Sixteen-residue stretches aside: reading a minibinder against an acetyltransferase-family protein, change by change(Please discard the line above, which is a drafting slip. The document starts below.)

Reading a Minibinder Interface One Mutant at a Time

The target is an N-acetyltransferase domain-containing protein from Candidatus Marinimicrobia, and the binder is a minibinder of 67 residues.

Target sequence: MTKPPLLFDSKRVNFRELCDADLDTLAEIYADSATMQFIGDGTAKTRENTRQELKKIYAFYAEKGYSVWATELKSTGELIGRSGLLDWTLKEEQHVEVAYLLARSFWRQGLGTEIARAIRDHAFRTLDIDHLISLMYPDNAGSARVAEKNGMSLVGTVTLFKQEVLMYRIERSQWNALQKMERE
Starting binder sequence: MLEYFLEKMKDEALSEKNIKKLVEIFIEEKGDEIDPDSDDEEILEKQLDKFIKFALKYYSLKFGIRF

Structure prediction before any mutation:
């Protein structure tokens, strides 16, 4: 059993690249419509949809050096979701997005905030970027709360495939200030 | 079909170049289900709806999630 090596971690979660061994569990997560309601078109995915997405993720690793990663619970070794960093060009501006998905059984345990914080910190430490964004549907109150707890502010909306999507943002300077406070 | 899609999607934050690229992928993957040469508005609207759903699934990694 040769999982990809650990990239970084948080208190309860390990982050590593996804691999083919993750397909069964990832497909189970993606098959749950309640979990998927705020992803893309809001519908569950088939196993084949999930397999094709995994191939796209591998291509992003090869091309960019990042994408979404396997999100593993330390206590059980269980894959509980996928989360990471995605590129956007929106209205001619380049962005890197903090994105995450957790299986519904792991919601409301502070894991979303913990995961988003770890990814935010990893991104600013390893990439030459001046800001991060998070994108979400307007009725996704949980994701909005996660963004706010991680120092992000609502800066407006964008239209993506006929959907109005909220944009939250944090500047590197704001992150630097938070790092001094959080380490204290 | 492309011209119709671009007109209906002129308010998008994504560039026309990126939308065109996605339309090319859509045609490649869903060509059996669509008629790219139709000028029938009902067919064009149905195909736009299919494209929107395809694009949202294609970009499902891009929307932040959750909790």
């Amino acid at each position: 059993m040769t999982k990809p090596p650990l990239l970084f971690d948080s208190k309860r979660v390990n982050f590593r690249e996804l691999c083919d061994a993750d397909l069964d569990t990832l497909a189970e997560i993606y098959a749950d419509s309640a979990t998927m309601q705020f992803i893309g078109d809001g519908t569950a995915k088939t196993r084949e949809n999930t397999r094709q997405e995994l191939k796209k993720i591998y291509a992003f690793y090869a091309e960019k050096g990042y994408s979404v990663w396997a999100t593993e619970l330390k206590s059980t070794g269980e894959l509980i979701g996928r989360s990471g960093l995605l590129d956007w060009t929106l209205k001619e501006e380049q962005h890197v997005e903090v994105a995450y998905l957790l299986a519904r059984s792991f919601w409301r345990q502070g894991l979303g905030t913990e995961i988003a914080r770890a990814i935010r910190d990893h991104a600013f430490r390893t990439l030459d970027i001046d800001h991060l964004i998070s994108l979400m549907y307007p009725d996704n109150a949980g994701s909005a709360r996660v963004a706010e707890k991680n120092g992000m502010s609502l800066v407006g909306t964008v239209t993506l495939f006929k959907q109005e999507v909220l944009m939250y943002r944090i500047e590197r300077s704001q992150w630097n200030a938070l790092q001094k406070m959080e380490r204290e | 079909m492309l011209e119709y899609f671009l007109e209906k999607m002129k308010d998008e934050a994504l560039s026309e170049k990126n939308i065109k690229k996605l339309v090319e992928i859509f045609i490649e993957e869903k060509g059996d289900e669509i008629d790219p040469d139709s000028d029938d508005e009902e067919i064009l609207e149905k195909q736009l709806d299919k494209f929107i759903k395809f694009a949202l699934k294609y970009y499902s990694l891009k929307f932040g999630i959750r909790f």

Every structure here, and every gain, loss or null result, is a computed estimate rather than a measurement.

The first mutant combines L48D, on the binder's third helix, with F67V, at the very end of its closing loop. It is predicted to bind far worse than the parent, so neither change is kept. In the parent, Leu48 only grazes the target's Lys162, while Phe67 rests against the target's Trp107. The model finds no placement of the mutant it can trust, so there are no new contacts to compare. Valine is smaller than phenylalanine and has no ring, which may weaken the hold on Trp107, but the two changes can't be separated.

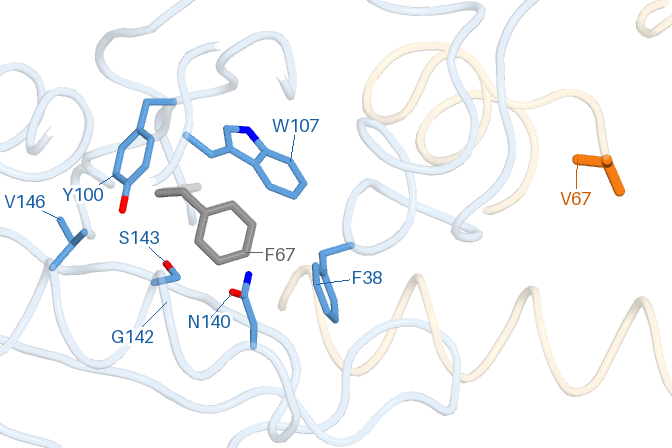
Close-up of F67V laid onto the earlier design's pose, with the old side chain gray, the new one orange and target residues blue, among them Tyr100, Trp107 and Val146. These views use one predicted model apiece and draw its polar contacts as dashes; the text counts only contacts that most of the models share.

The next mutant pairs E12K, in the loop after the first helix, with A55Q, on the third helix. Computed binding goes down sharply, and the parent stays as it was. The binder's Glu12 lies against the target's Thr159, Leu160 and Phe161, and its side chain hydrogen-bonds to the backbone of Phe161 and Lys162. Ala55 sits against Phe161 too. Again the mutant has no reliable pose. Lysine reverses the charge at position 12, close to the target's own Lys162, which is a plausible source of trouble, though A55Q may share the blame.

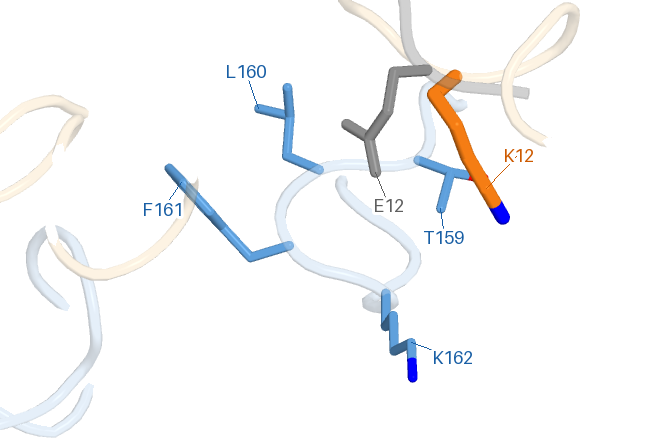
Close-up of E12K, with the target's Thr159, Leu160, Phe161 and Lys162.

A13N + F67M changes the loop after the first helix and the binder's last residue. This mutant ranks worse than the parent in the computed comparison, and it is set aside. Asn13 keeps the backbone pairing with the target's Lys91 and Thr159 and adds a side-chain hydrogen bond to the backbone of Thr159, but it trades packing on Leu90 for packing on Lys91. Met67 leaves Trp107 for Gly142. One inference is that losing the aromatic ring at 67 costs more than the extra hydrogen bond returns.

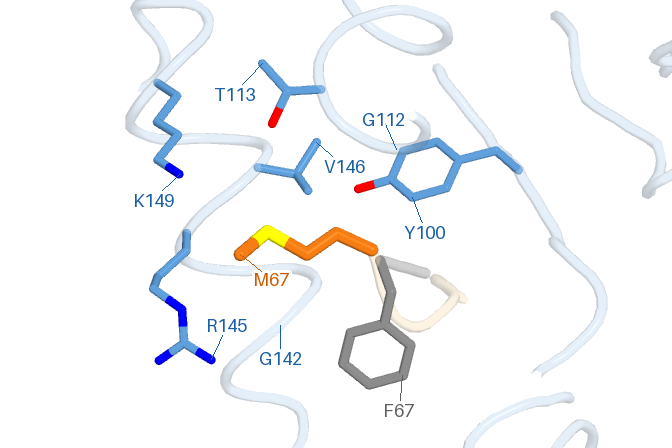
Close-up of F67M, with target residues including Tyr100, Gly142 and Val146.

L61M + I65K makes two changes within the binder's closing loop. Predicted binding is essentially unchanged, and the parent is retained. Met61 keeps Leu61's contacts with the target's Glu53, Ile57 and Leu86 and also reaches Phe60. Lys65 still lies against Tyr100, and its backbone now hydrogen-bonds to Asn140 and Ser143, while the binder's Phe67 picks up Val146. Methionine is nonpolar like leucine, which fits the small effect at 61. Why the added contacts bring no predicted gain is not clear from the pose.

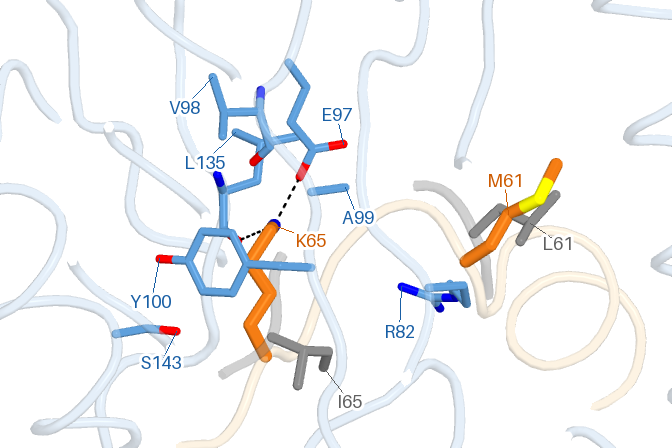
Close-up of I65K and L61M, with target residues including Arg82, Tyr100 and Ser143.

K8D + E12A changes the first helix and the loop that follows it. The mutant is predicted to bind far worse, and both changes are dropped. In the parent, Lys8 hydrogen-bonds to the target's Lys162 through its backbone, and Glu12 makes the side-chain hydrogen bonds described earlier. No dependable pose emerges for the mutant. Alanine can't make Glu12's side-chain hydrogen bonds, which may explain part of the drop; the share due to K8D is unknown.

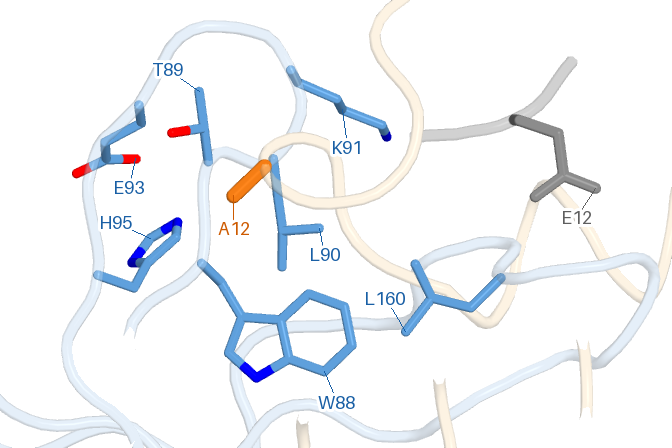
Close-up of E12A laid onto the earlier design's pose, with target residues including Trp88, Leu90, Lys91 and Leu160.

K8E + I65L returns to Lys8 and pairs it with a swap of one nonpolar side chain for another in the closing loop. Computed binding again falls a long way, and the parent stands. Ile65 had been resting on the target's Tyr100, and Lys8 had its backbone hydrogen bond to Lys162. The model gives no trustworthy pose for this mutant either. Because the known contact at position 8 runs through the backbone, it doesn't show why an acidic side chain there would hurt.

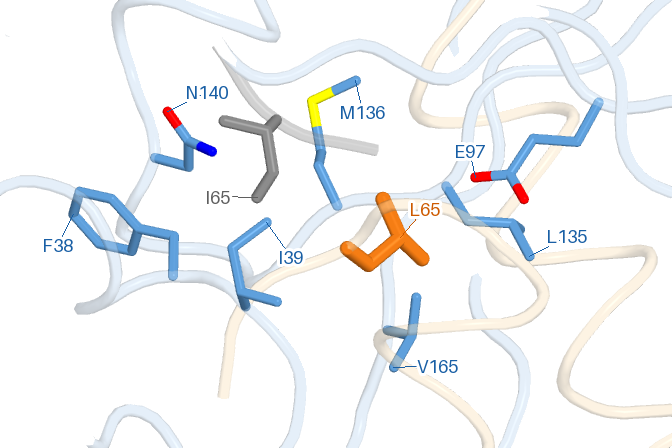
Close-up of I65L laid onto the earlier design's pose, with target residues including Phe38, Ile39, Leu135 and Val165.

L61G + I65L keeps the leucine at 65 and strips the side chain from 61. The mutant ranks about level with the parent, which is not replaced. Gly61 merely brushes the target's Lys45, Glu53 and Arg82, where Leu61 had packed on Glu53, Ile57 and Leu86, and Leu65 has no lasting contact. The lost packing appears to matter little to the prediction. Since I65L is tolerated here, suspicion for the previous mutant's large drop leans towards K8E, though the pairing with L61G leaves some doubt.

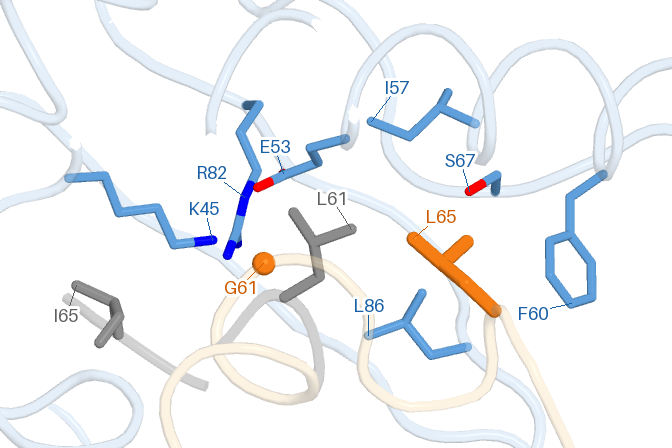
Close-up of I65L and L61G, the old binder laid onto the new pose, with target residues including Lys45, Glu53, Ile57 and Leu86.

L56N + S60Y alters the end of the third helix and the start of the closing loop. It is predicted to impair binding, and the parent remains. Leu56 packs on the target's Gly40, Asp41, Phe161 and Gln163; Asn56 keeps only Asp41 and Phe161. Ser60's hydrogen bond to the target's Lys45 disappears, and Tyr60 lies on Ile39 instead. The whole pose shifts as well. Asparagine is more polar than leucine and so probably suits the contact with Phe161 less well, but S60Y could be equally responsible.

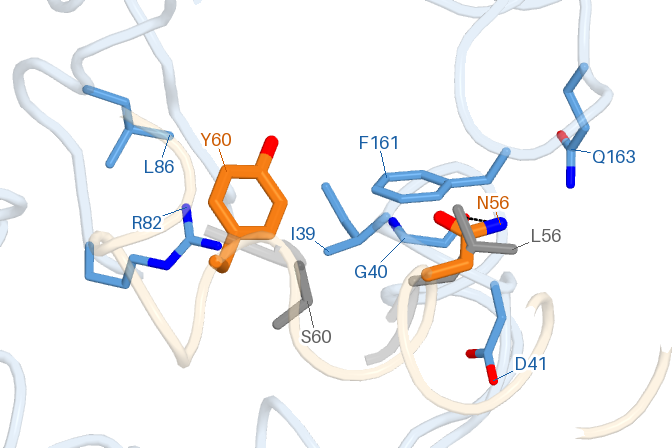
Close-up of S60Y and L56N, with target residues including Ile39, Asp41, Phe161 and Gln163.

I65A + R66F changes two neighbours in the closing loop. This mutant is predicted to bind better, and it becomes the new parent, carrying both changes forward. Ala65 has only light contact with the target's Tyr100, Leu101, Trp107 and Asn140, where Ile65 had packed on Tyr100. Arg66 had rested on Phe38; Phe66 now packs on Trp107. A likely reason is that an aromatic, uncharged side chain suits Trp107, although the part played by I65A is not isolated.

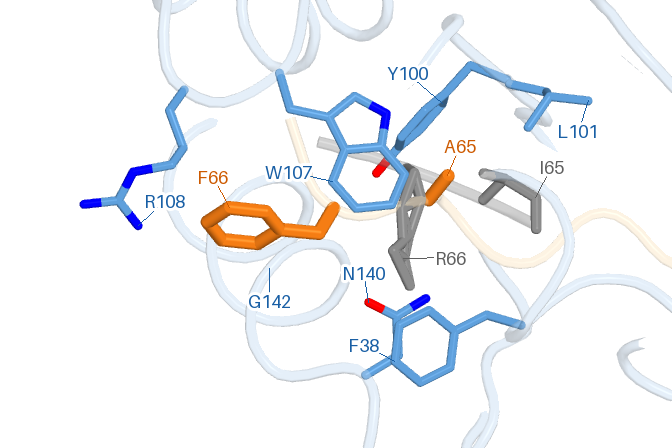
Close-up of R66F and I65A, with target residues including Phe38, Tyr100, Trp107 and Asn140.

D11N + A13Y, tested on the new parent, changes two positions in the loop after the first helix. Computed binding goes down, and neither change is adopted. Residue 11 just touches the target's Thr159 before and after. Tyr13 gains packing on Lys91 and Met167 while keeping Leu90 and Val158, but its backbone pairing with Lys91 is lost, even as Glu12's backbone bonds to that lysine. The binder's Leu14 also comes away from Trp88. The bulk of tyrosine may disturb this close-fitting loop.

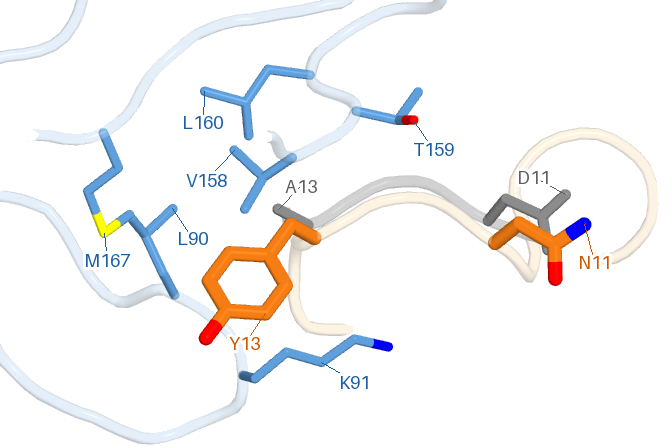
Close-up of A13Y and D11N, with target residues including Leu90, Lys91, Val158 and Met167.

L22V + K62P joins a small trim on the second helix to a larger change in the closing loop. Predicted binding improves by a large margin, and this mutant becomes the parent, with both changes kept. Val22 packs on the target's Phe161 just as Leu22 did. Lys62 had touched only Ala99, whereas Pro62 packs on Leu135, Met136, Tyr137 and Val165. Elsewhere, the binder's Phe51 gains contact with Phe161 as Tyr59 loses it. Swapping a charged side chain for a nonpolar one among these largely nonpolar neighbours is a reasonable explanation, but the pair was never split.

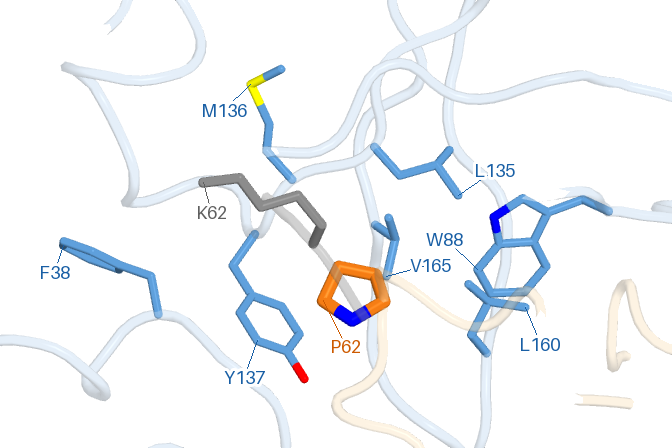
Close-up of K62P, the old binder laid onto the new pose, with target residues including Leu135, Met136, Tyr137 and Val165.

A13L + A65L enlarges two alanines, one in each of the binder's contacting loops. The mutant is predicted to bind far worse, and the parent is unchanged. Leu13 keeps Leu90 and Val158 and adds Leu160, but loses the backbone pairing with the target's Lys91. Leu65 packs on Trp88, which Ala65 had only skimmed. More packing thus comes with a much poorer prediction. Added bulk may be badly accommodated, but these contacts alone don't account for so large a fall.

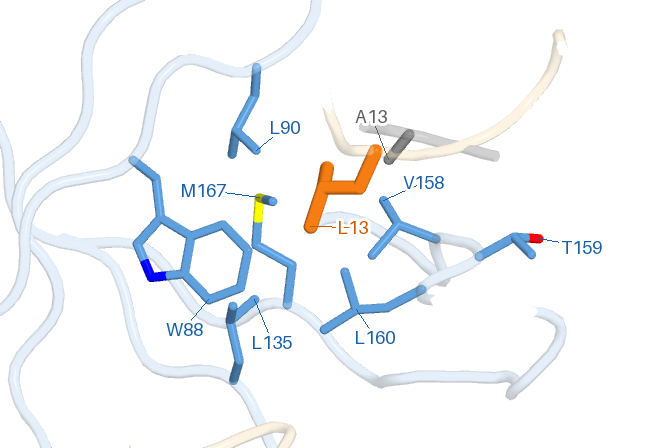
Close-up of A13L, with target residues including Leu90, Val158, Leu160 and Met167.

Y58P + F67I changes the third helix and the last residue. It ranks worse in the computed comparison, and the parent is kept. Tyr58 had packed on the target's Lys56 and bonded to it through its backbone; Pro58 touches Ile39 and Lys45 instead. Phe67, which in this parent packs on Phe161, becomes an isoleucine resting on Tyr137. The pose shifts, and hydrogen bonds from the binder's Lys57 to Thr43 and Ala44, and from Ser60 to Lys45, are lost. Both changes remove an aromatic ring, a possible cause that can't be assigned to either one.

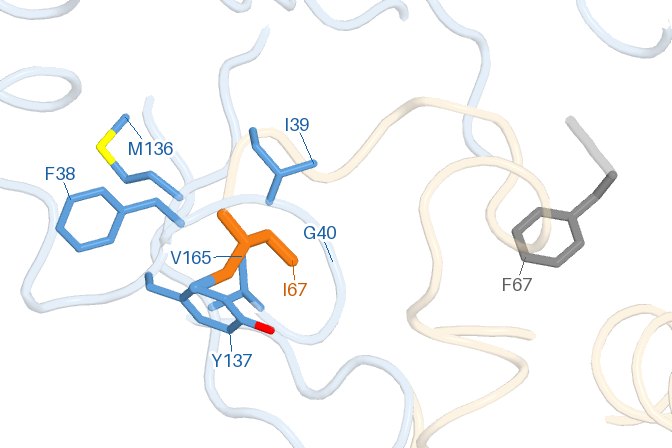
Close-up of F67I, the old binder laid onto the new pose, with target residues including Phe38, Ile39, Tyr137 and Val165.

E29R + A55E changes the second and third helices. Predicted binding drops heavily, and both changes are rejected. Residue 29 has no steady contact with the target in either design. Ala55 had packed on Phe161; Glu55 has no lasting contact. In the shifted pose, the binder's Asp49 gains a salt bridge with Lys162, but Met9 and Phe51 leave Phe161. A charged side chain is a poor match for aromatic Phe161, which makes A55E the likelier culprit without proving it.

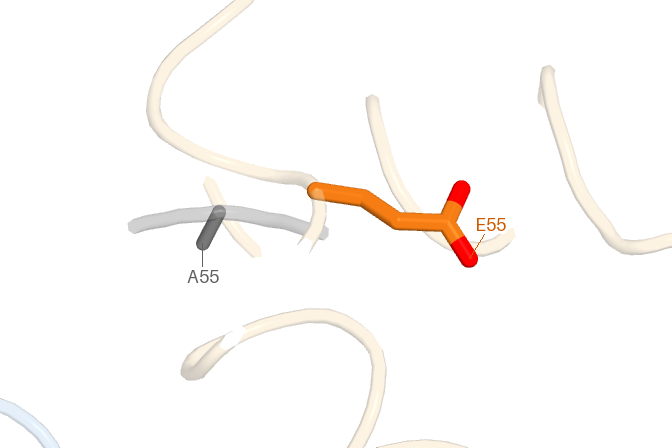
Close-up of A55E, the old binder laid onto the new pose, with no target residue close enough to be drawn.

L14R + I52L changes the loop after the first helix and the middle of the third. The mutant is predicted to bind worse, and the parent holds. Leu52 keeps Ile52's contacts with the target's Phe161 and Lys162. Arg14 retains Trp88 and Phe161 but loses Leu160. Nearby, Glu12 gives up Thr159 and its hydrogen bond to the backbone of Lys162, and Val22 separates from Phe161. Putting a charge where a nonpolar side chain met Leu160 is the simpler explanation, though I52L is not cleared.

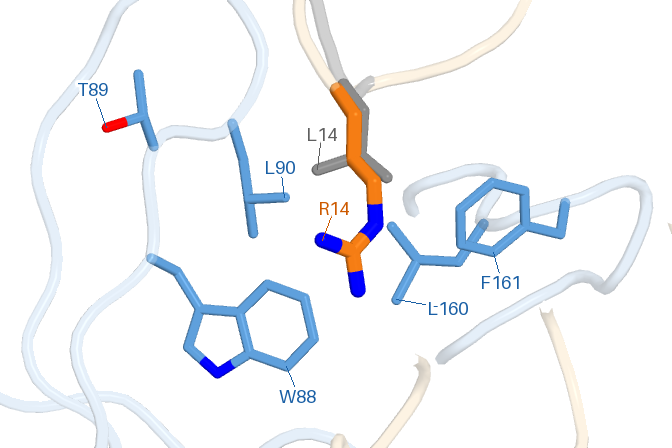
Close-up of L14R, with target residues including Trp88, Leu90, Leu160 and Phe161.

G64R + F67Y makes two changes near the end of the closing loop. Computed binding goes down, and neither change is carried forward. Residue 64 barely meets the target's Glu97 before or after, so arginine's positive charge gains no firm partner there. Phe67 had packed on Phe161, and Tyr67 has no steady contact. Tyrosine keeps the ring but adds a polar group, which may suit this spot less well; G64R could also contribute.

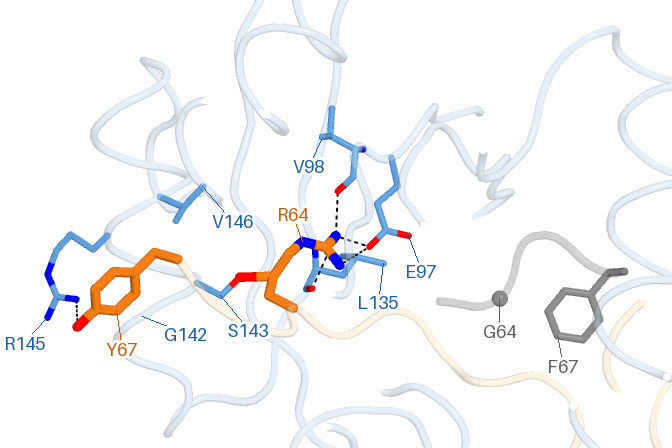
Close-up of G64R and F67Y, the old binder laid onto the new pose, with target residues including Glu97, Leu135, Ser143 and Val146.

The best design overall is therefore the mutant that adds L22V + K62P to I65A + R66F. It is predicted to bind far better than the starting design.

Final binder sequence: MLEYFLEKMKDEALSEKNIKKVVEIFIEEKGDEIDPDSDDEEILEKQLDKFIKFALKYYSLPFGAFF

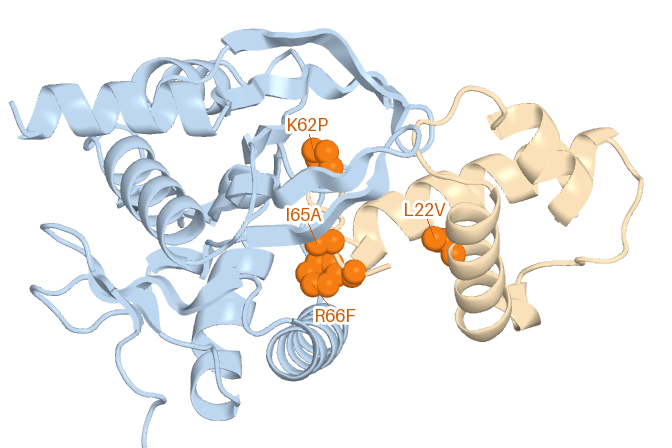
The whole final complex, target pale blue and binder pale orange, with the side chains that differ from the start shown as orange spheres.

What does this target want from a binder? Its Phe161 is the hub of the modelled interface, met by Met9, Glu12, Leu14, Val22, Phe51, Ile52, Ala55, Leu56, Leu61 and Phe67 of the final binder. The predictions favor mostly nonpolar side chains here, with a small one at 55, where the mutants carrying glutamine or glutamate both fall far behind. Leucine is favored at 14 and 56 over the arginine and asparagine tried.

Glu12 is the polar exception. Its side chain bonds to the backbone of Phe161 and Lys162, and both mutants that replace it do far worse. Lys8 is also best left alone on present evidence, though its contacts don't say why. At 13, the predictions favor small alanine beside Leu90 and Val158: asparagine, tyrosine and leucine all appear in poorer mutants, always with a second change.

In the closing loop, proline at 62 suits the pocket of Leu135, Met136, Tyr137 and Val165, and phenylalanine at 66 lies in the final pose against the target's Lys56, Ile57 and Phe60. Both come from improved pairs, so their individual shares are unproven. Phenylalanine is also favored at 67, where valine, methionine, isoleucine and tyrosine all feature in worse mutants. Position 61 looked forgiving in the starting design, and 65 did too, although leucine at 65 later appears in a much poorer pair.

What the predictions advise against is charge facing Phe161 or Leu160, loss of Glu12's hydrogen bonds, and extra bulk at 13. They also caution that more contacts don't always mean better predicted binding.